Nanobody variants against UPF0342 protein D271_07045

The target was UPF0342 protein D271_07045 from Ligilactobacillus saerimneri.

Target sequence: MVNIYDTANQLQADLRQIKEYKELQAAFAALKEDEEAYAVFQELRKAQDELQKRQQDGSLADIKPEEAKKMHEIGQKAASFDAVKRLMEKERALSVVVDNIEQALFKPITELYES

Starting nanobody (VHH), numbered sequentially along the chain: EVQLVESGGGLVQPGGSLTLSCAASGFSISMKKMAWYRQAPGKKRELVAGIGYLGFTDYMDSVKGRFTISRDNAKNSVYLQMNSLRAEDTAVYYCATVPPQGDFEDLDDVSLWGQGTLVTVSS

This is the structural model for those sequences.
Amino acid sequence: MVNIYDTANQLQADLRQIKEYKELQAAFAALKEDEEAYAVFQELRKAQDELQKRQQDGSLADIKPEEAKKMHEIGQKAASFDAVKRLMEKERALSVVVDNIEQALFKPITELYES
Amino acid sequence: EVQLVESGGGLVQPGGSLTLSCAASGFSISMKKMAWYRQAPGKKRELVAGIGYLGFTDYMDSVKGRFTISRDNAKNSVYLQMNSLRAEDTAVYYCATVPPQGDFEDLDDVSLWGQGTLVTVSS
Repeated sequence: MVNIYDTANQLQADLRQIKEYKELQAAFAALKEDEEAYAVFQELRKAQDELQKRQQDGSLADIKPEEAKKMHEIGQKAASFDAVKRLMEKERALSVVVDNIEQALFKPITELYES
Repeated sequence: EVQLVESGGGLVQPGGSLTLSCAASGFSISMKKMAWYRQAPGKKRELVAGIGYLGFTDYMDSVKGRFTISRDNAKNSVYLQMNSLRAEDTAVYYCATVPPQGDFEDLDDVSLWGQGTLVTVSS
């Protein structure tokens, strides 16, 4: 008898062991060691959190032009650091794996609606 | 059904604001790159703004300081706040997904398009 939740737990454990996950972990560790890159990355996270709050409370229209330009500049600056570029590359690699797993997981369900 | 559905378009005066929303169904945007494109009459479709799942953004030059892209993974949605609208912003706006390995600037990399929402900026 298959216990689907045991299988899901095993998938989680296996995901932690794949090369793409380990490389992403290493990329985050490397980012944290680069104090300048990490500080700008944290500014980016704060800006994204602020945008999400404004979306949820309906105040996106209140964003001033100088605030919008600063958020954009923070993003461009963060992306210019080698540690952030490597992080993005490793996240991209892991995202491909997760996307393939998601497609495989939903295939039996989507097949029911396609026939 | 796997789809992207845009909303929030309409008629607005120059200098006005609109918030475009894009709701994804049938898949999660959490690990996807999302973008807004636009197509004015007689023009090619062009990137307006893109956002990766880490939140790195890319904007076309003409909208910097006026438009802000954001995502809410819990609501499976992406937004485009458009402030200080101008007549040249008139276009059909499309929400899109780009695969992790894709480039926002390459329209052939887009894996899924919404049906679009019309924005008209006119006095």

All structures and outcomes here were computed, with each verdict resting on a score for a predicted interface and none on a measurement.

The first round made Q101Y in CDR3, which was superior to the start by the score. The binder's Gln101 had only grazed target Arg92 and Val96, whereas the tyrosine packed against both, probably covering more of the valine and the arginine's hydrocarbon stem. Nearby, binder Tyr53 reached target Arg92 and binder Leu54 reached target Met88, while binder Met31 and Lys64 lost some packing. This variant became the working design.

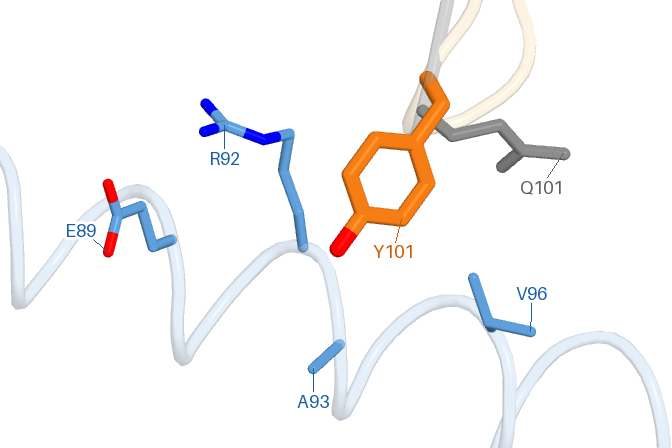
Q101Y beside target Glu89, Arg92, Ala93 and Val96, with the old side chain in gray, the new one in orange and target residues in blue. Each close-up shows one of several predicted models, with close polar atoms joined by dashes; the text goes by what most predictions agree on, which may be fewer bonds.

Round two, F56R in CDR2, was far inferior by the score. The binder's Phe56 had rested among target Leu44, Gly75, Ala78, Ala79, Val84 and Met88, and with arginine there the nanobody could not be placed reliably on the target. That patch is nonpolar, so the likely problem was burying a charge with nothing to pair it with. Phenylalanine stayed.

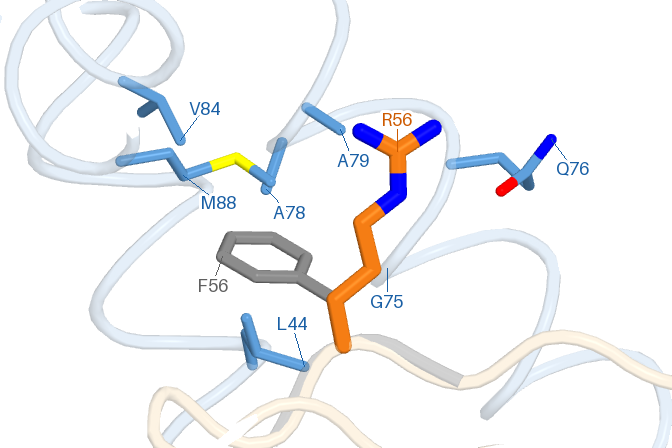
F56R laid onto the earlier design's pose, among target Leu44, Ala78, Ala79, Val84 and Met88.

Y53N, also in CDR2, came next and scored as superior to the working design. Binder Tyr53 had lain against target Glu91 and Arg92. Asparagine gave up the arginine contact but stayed against Glu91 and hydrogen-bonded to it, a natural pairing of amide and carboxylate. Binder Met31 also gained a backbone hydrogen bond to target Ser95 and regained target Val98, so the smaller residue may have let the neighbouring loop settle closer. Y53N was carried forward with Q101Y.

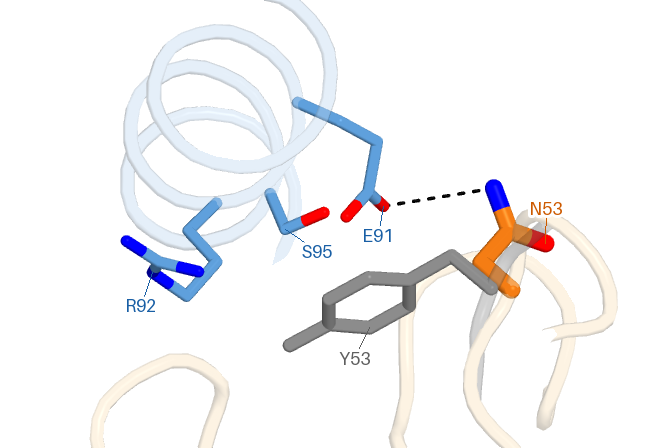
Y53N with target Glu91, Arg92 and Ser95.

In round four, Y59D at the end of CDR2 left the score about level. The binder's tyrosine had packed against target His72, which the shorter aspartate hardly reached. Losing that ring contact apparently cost little, but with no gain the mutation was not kept.

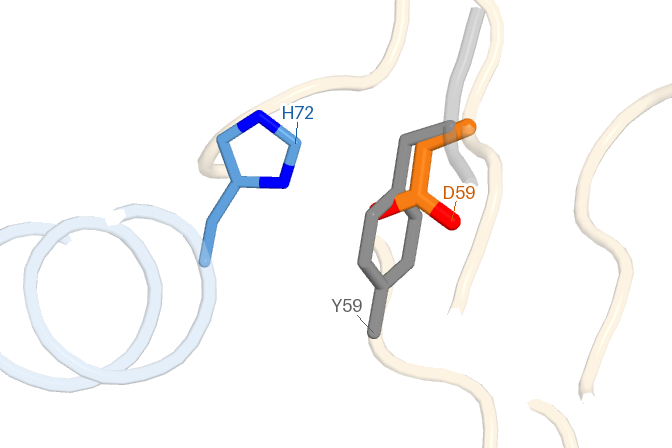
Y59D next to target His72.

Round five combined F27H+Y59E and was also roughly even with the working design. In CDR1, histidine skimmed target Glu102 just as binder Phe27 had. Binder Glu59 exchanged the tyrosine's packing on target His72 for a hydrogen bond. Elsewhere, binder Phe56 picked up target Gly75, and binder Asn83 bonded to the backbone of target Ala61. These new contacts brought no net advantage, and neither mutation was retained.

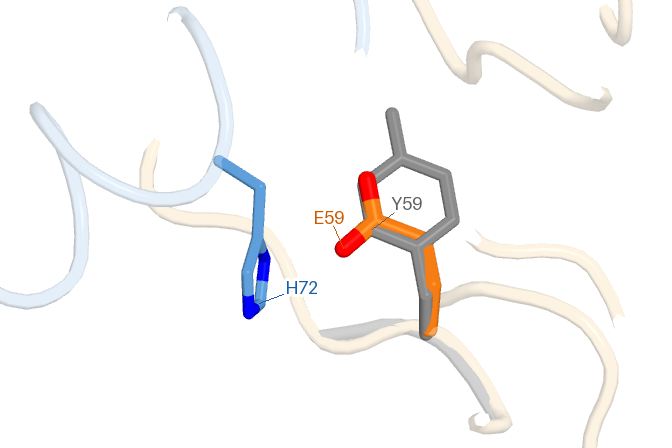
Y59E next to target His72.

F27L, tried alone in round six, made no appreciable difference to the score. Leucine remained at the fringe of target Glu102, like the phenylalanine before it, and binder Phe56 again added target Gly75. A side chain so little engaged with the target presumably had little to gain or lose, and the working design stood.

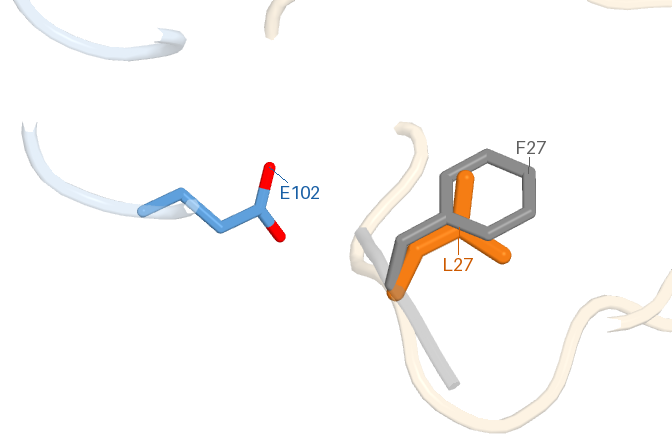
F27L near target Glu102.

The pair F27N+M31Q in CDR1 likewise scored on a par with the working design. Binder Asn27 made fuller contact, lying against target Glu102 and Phe106. Binder Met31 had packed against target Leu94, Ser95 and Val98, with a backbone hydrogen bond to the serine; glutamine still bonded to Ser95 and touched Val98 but let go of Leu94. Binder Tyr101 added target Ala93. The changes may have offset each other or each mattered little, and the pair was set aside.

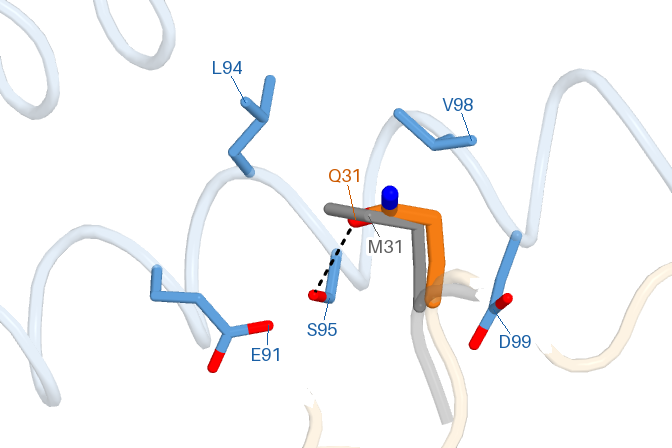
M31Q with target Leu94, Ser95, Val98 and Asp99.

Round eight made L54V+G55Y in CDR2, and the result was inferior by the score. Binder Leu54 had contacted target Leu87, Met88 and Glu91, of which the shorter valine kept only the glutamate. Binder Gly55 had formed a backbone hydrogen bond to target Gln48, replaced now by tyrosine packing along target Leu44, Arg45 and Gln48. The loss of the leucine's hydrophobic partners was a plausible cause, though this round could not separate the two mutations. Both were dropped.

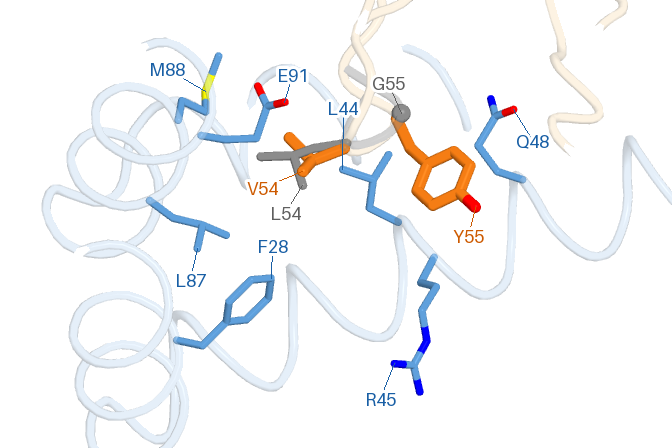
L54V+G55Y among target Leu44, Arg45, Gln48, Leu87, Met88 and Glu91.

By the score, L54R in round nine was far inferior. Where leucine had sat against target Leu87, Met88 and Glu91, the arginine variant gave no dependable model of the complex. A salt bridge to Glu91 might have looked possible, but the result suggested that the nonpolar neighbours mattered more and accommodated a charged group poorly. Leucine was retained.

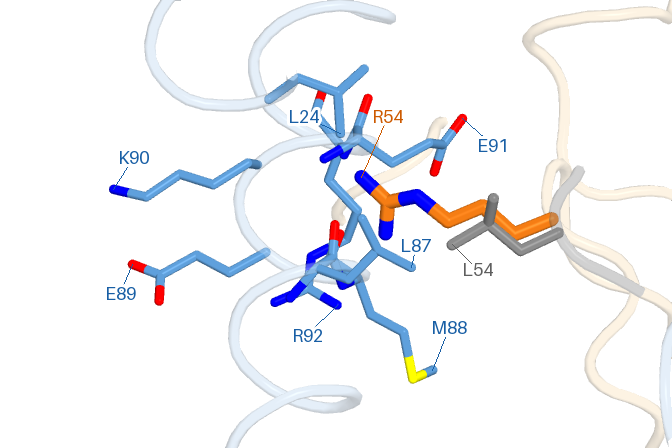
L54R laid onto the earlier design's pose, with target Leu24, Leu87, Met88, Lys90 and Glu91.

L54F followed and roughly tied with the working design. Phenylalanine kept target Leu87 and Glu91, lost Met88, and reached the target's Phe28 and Phe41. The site thus seemed to have room for a larger hydrophobic group, with aromatic contacts standing in for the methionine. The working design kept Leu54.

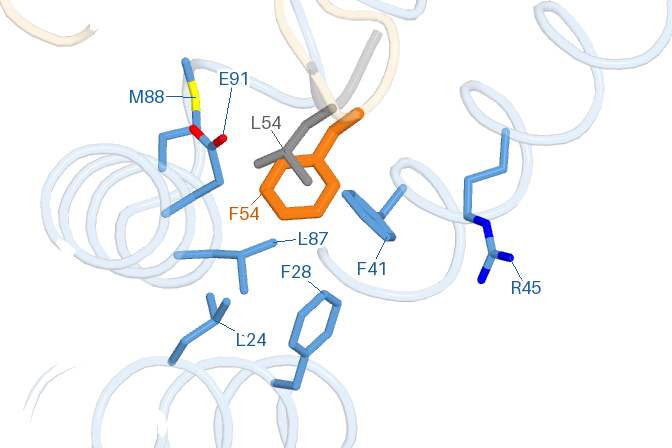
L54F among target Phe28, Phe41, Leu87, Met88 and Glu91.

Round eleven tried F27W, with the score essentially unchanged. Even tryptophan only brushed target Glu102, and the one addition lay elsewhere, between binder Phe56 and target Gly75. Extra bulk at this CDR1 position did not turn into useful interface, and it was not adopted.

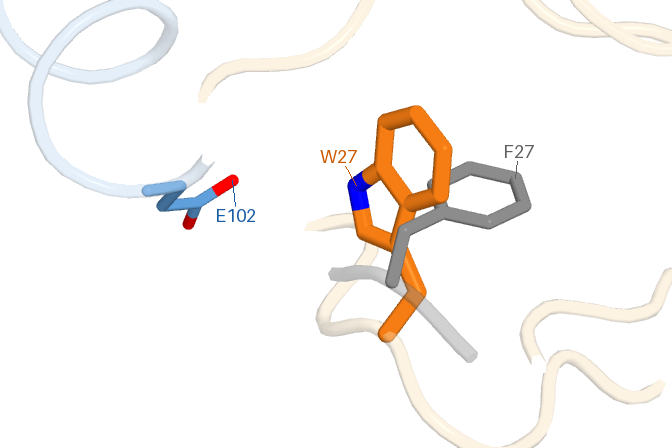
F27W near target Glu102.

Y101D in round twelve scored about the same as the working design. Aspartate packed against target Arg92 and Val96 as the tyrosine had, with no salt bridge to the arginine appearing. Binder Met31 lost target Leu94 and its backbone bond to target Ser95, and binder Pro100 lost target Arg92. The contacts did not explain why those losses went unpenalized. Tyr101 stayed in the binder.

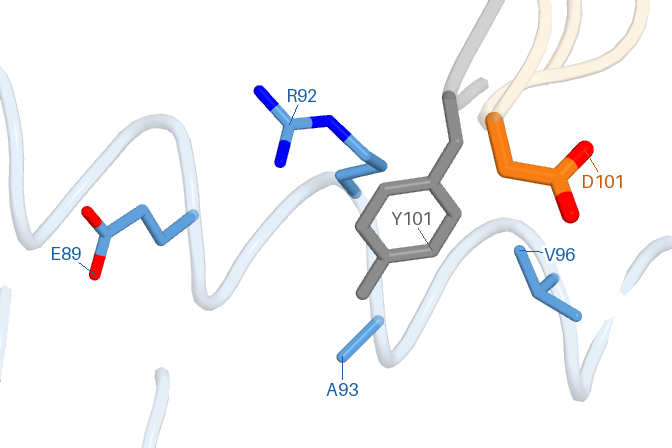
Y101D with target Glu89, Arg92, Ala93 and Val96.

Y101L was next, and it too was neither superior nor inferior by the score. Leucine held on to target Arg92 and Val96, while in the binder's framework Asp72 slipped off target Gln52. Tyrosine, aspartate and leucine had all made the packing that the original glutamine barely managed, which suggested that making the contact mattered more than having an aromatic ring. The working design was left alone.

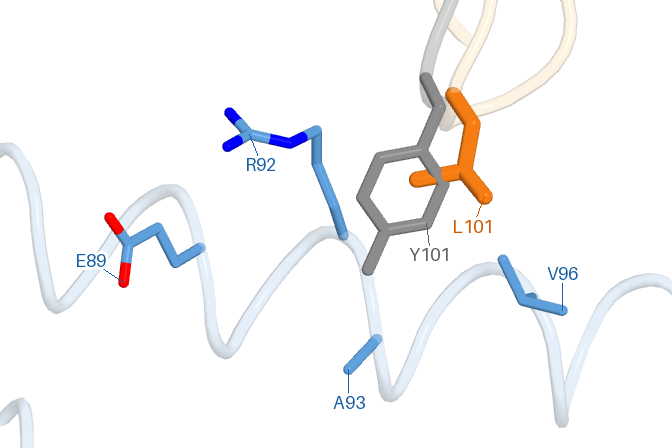
Y101L with target Glu89, Arg92, Ala93 and Val96.

Round fourteen, L54A, was inferior by a wide margin. Binder Ala54 formed backbone hydrogen bonds to target Gln48 and Glu91, but the leucine's packing against target Leu87, Met88 and Glu91 was gone, and binder Phe56 lost target Ala78. Since alanine introduced no charge, this was the clearest sign that the site needed nonpolar volume, for which backbone hydrogen bonds were a poor substitute. The mutation was discarded.

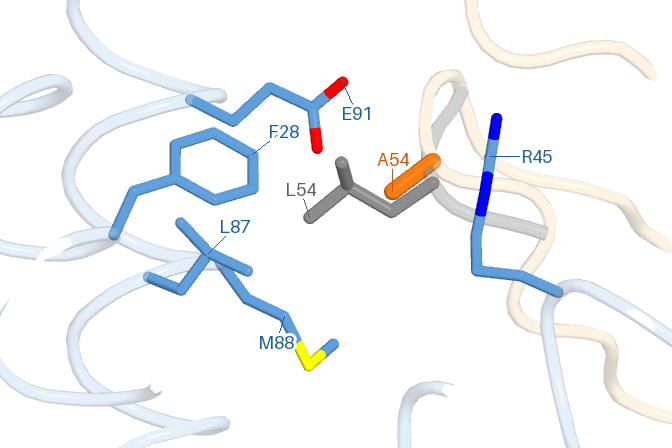
L54A among target Phe28, Arg45, Leu87, Met88 and Glu91.

With Y59R, round fifteen produced a variant inferior by the score. Arginine preserved the tyrosine's contact with target His72 and added a hydrogen bond to the backbone of target Ala68, so the contacts alone did not account for the decline. Because acidic residues had been tolerated here, one possibility was that a positive charge sat badly near target Lys69 and His72. The binder kept Tyr59.

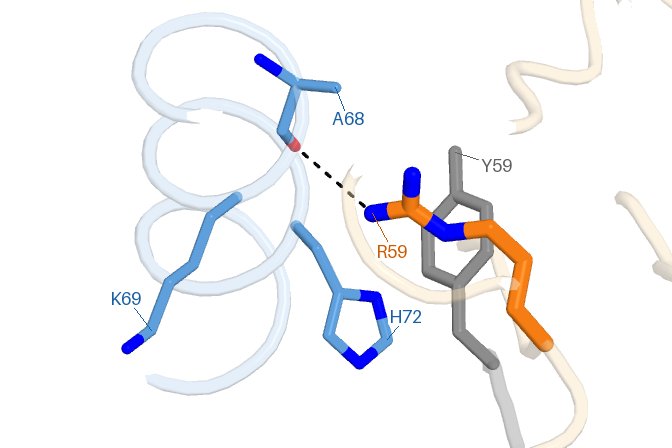
Y59R beside target Ala68, Lys69 and His72.

G55M, in round sixteen, came out level with the working design. Methionine packed against target Gln48 in place of the glycine's backbone hydrogen bond, and binder Thr68 lost touch with target Ile63. Binder position 55 could therefore accept a side chain. That made valine the likelier culprit in L54V+G55Y, although methionine and tyrosine need not behave alike. Glycine remained.

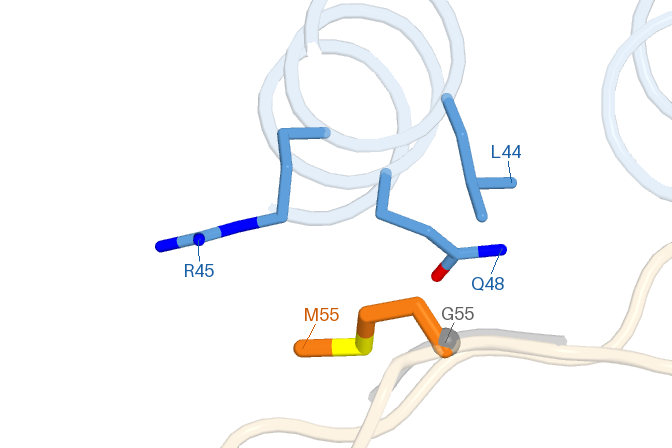
G55M beside target Leu44, Arg45 and Gln48.

Round seventeen paired S28H+L54D and was far inferior by the score. In CDR1, binder Ser28 had made a backbone hydrogen bond to target Glu102, while binder Leu54 had covered target Leu87, Met88 and Glu91. The variant had no trustworthy placement from which to read new contacts. A short, charged aspartate among hydrophobic residues and beside a glutamate was the probable cause, given the other results at position 54, but S28H was never tested alone. Neither was kept.

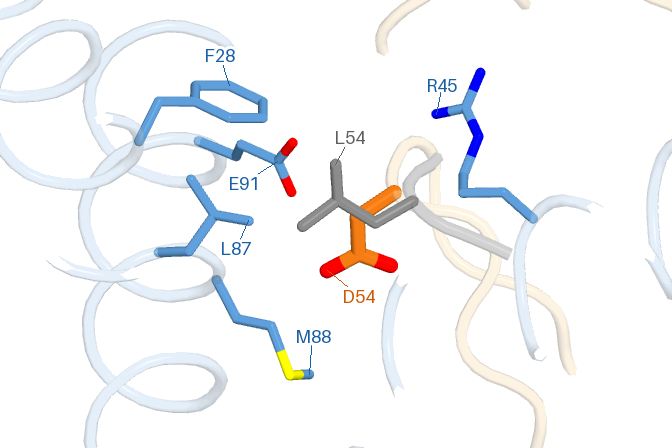
L54D with target Phe28, Arg45, Leu87, Met88 and Glu91.

Y59N+P100S, in round eighteen, scored as inferior to the working design. Binder Asn59 still lay against target His72. In CDR3, binder Pro100 had packed against target Arg92, Ser95 and Val96; serine kept Arg92 and hydrogen-bonded to Ser95 but lost Val96. Binder Tyr101 also came off target Arg92, binder Met31 lost its backbone bond to target Ser95, and binder Asp72 left target Gln52. The proline may have supplied both nonpolar surface and loop rigidity, though its share was not isolated. The pair was rejected.

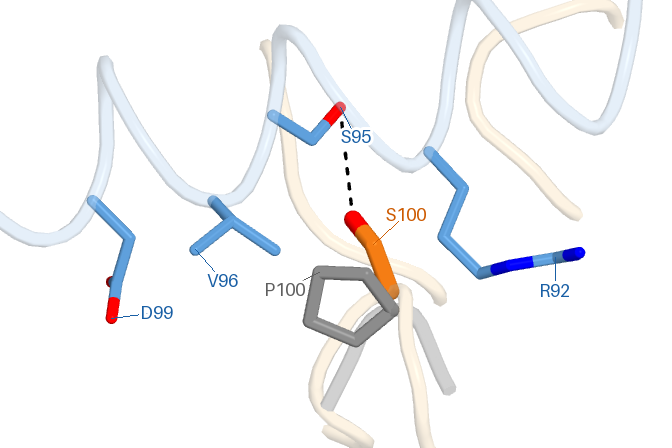
P100S with target Arg92, Ser95, Val96 and Asp99.

Round nineteen made N53V+F56I in CDR2, which was superior by the score. Binder Val53 stayed against target Glu91 without the asparagine's hydrogen bond. Binder Ile56 kept target Leu44, Ala79 and Met88 but gave up the phenylalanine's contacts with target Phe41, Ala78 and Val84. In the framework, binder Thr68 shifted from target Ile63 to target Ala68, binder Tyr79 lost its hydrogen bond to target Gln55, and binder Gln81 left target Ala61. These mostly lost contacts did not explain the gain. Two compact, branched side chains may have seated the loop better, but neither could be credited separately. Both entered the working design.

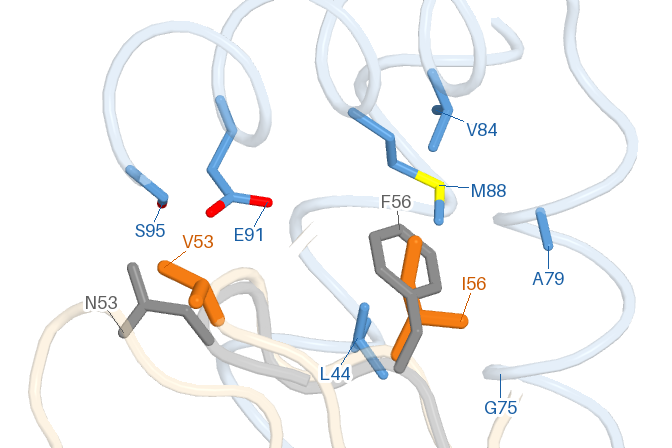
N53V+F56I among target Leu44, Ala79, Val84, Met88, Glu91 and Ser95.

That variant was the best overall. It differed from the start by Y53V+F56I+Q101Y and was far superior to it by the score, with an interface predicted at moderate confidence.

Final sequence: EVQLVESGGGLVQPGGSLTLSCAASGFSISMKKMAWYRQAPGKKRELVAGIGVLGITDYMDSVKGRFTISRDNAKNSVYLQMNSLRAEDTAVYYCATVPPYGDFEDLDDVSLWGQGTLVTVSS

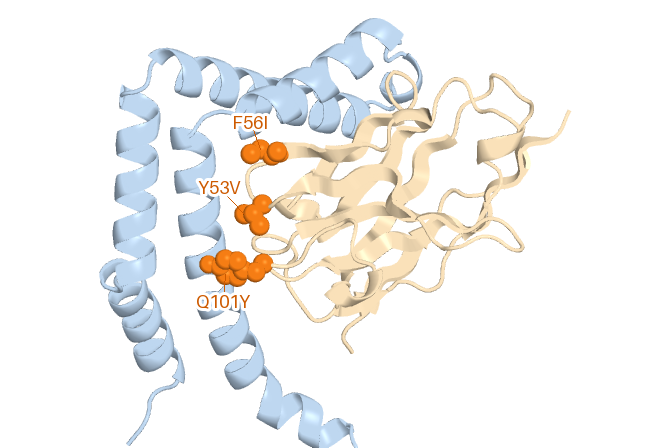
The whole final complex, with the target in pale blue, the binder in pale orange and the side chains that differ from the start as orange spheres.

Against this target, the predictions favored hydrophobic residues at binder positions 54 and 56 above all. Position 54 needed a large one, leucine or phenylalanine, facing the target patch around Phe41, Leu87 and Met88. Position 56 worked with phenylalanine, or with isoleucine alongside Val53, against target Leu44, Ala79 and Met88. At binder position 53, next to target Glu91, the superior designs had something smaller than tyrosine. In CDR3, the predictions favored keeping Pro100 and giving position 101 a residue that packed against target Arg92 and Val96, with tyrosine, leucine and aspartate about equal.

Around that core, the final model had binder Met31 on target Leu94, Ser95 and Val98, salt bridges from binder Lys32 to target Asp99 and Glu102, and framework contacts running from target Gln48 to His72. The lysine and the framework were never varied, so their weight remained unknown. Binder positions 27, 55 and 59 accepted some substitutions without benefit. The changes to avoid, for predicted binding, were a small or charged residue at 54, arginine at 56 or 59, and the combinations L54V+G55Y and Y59N+P100S.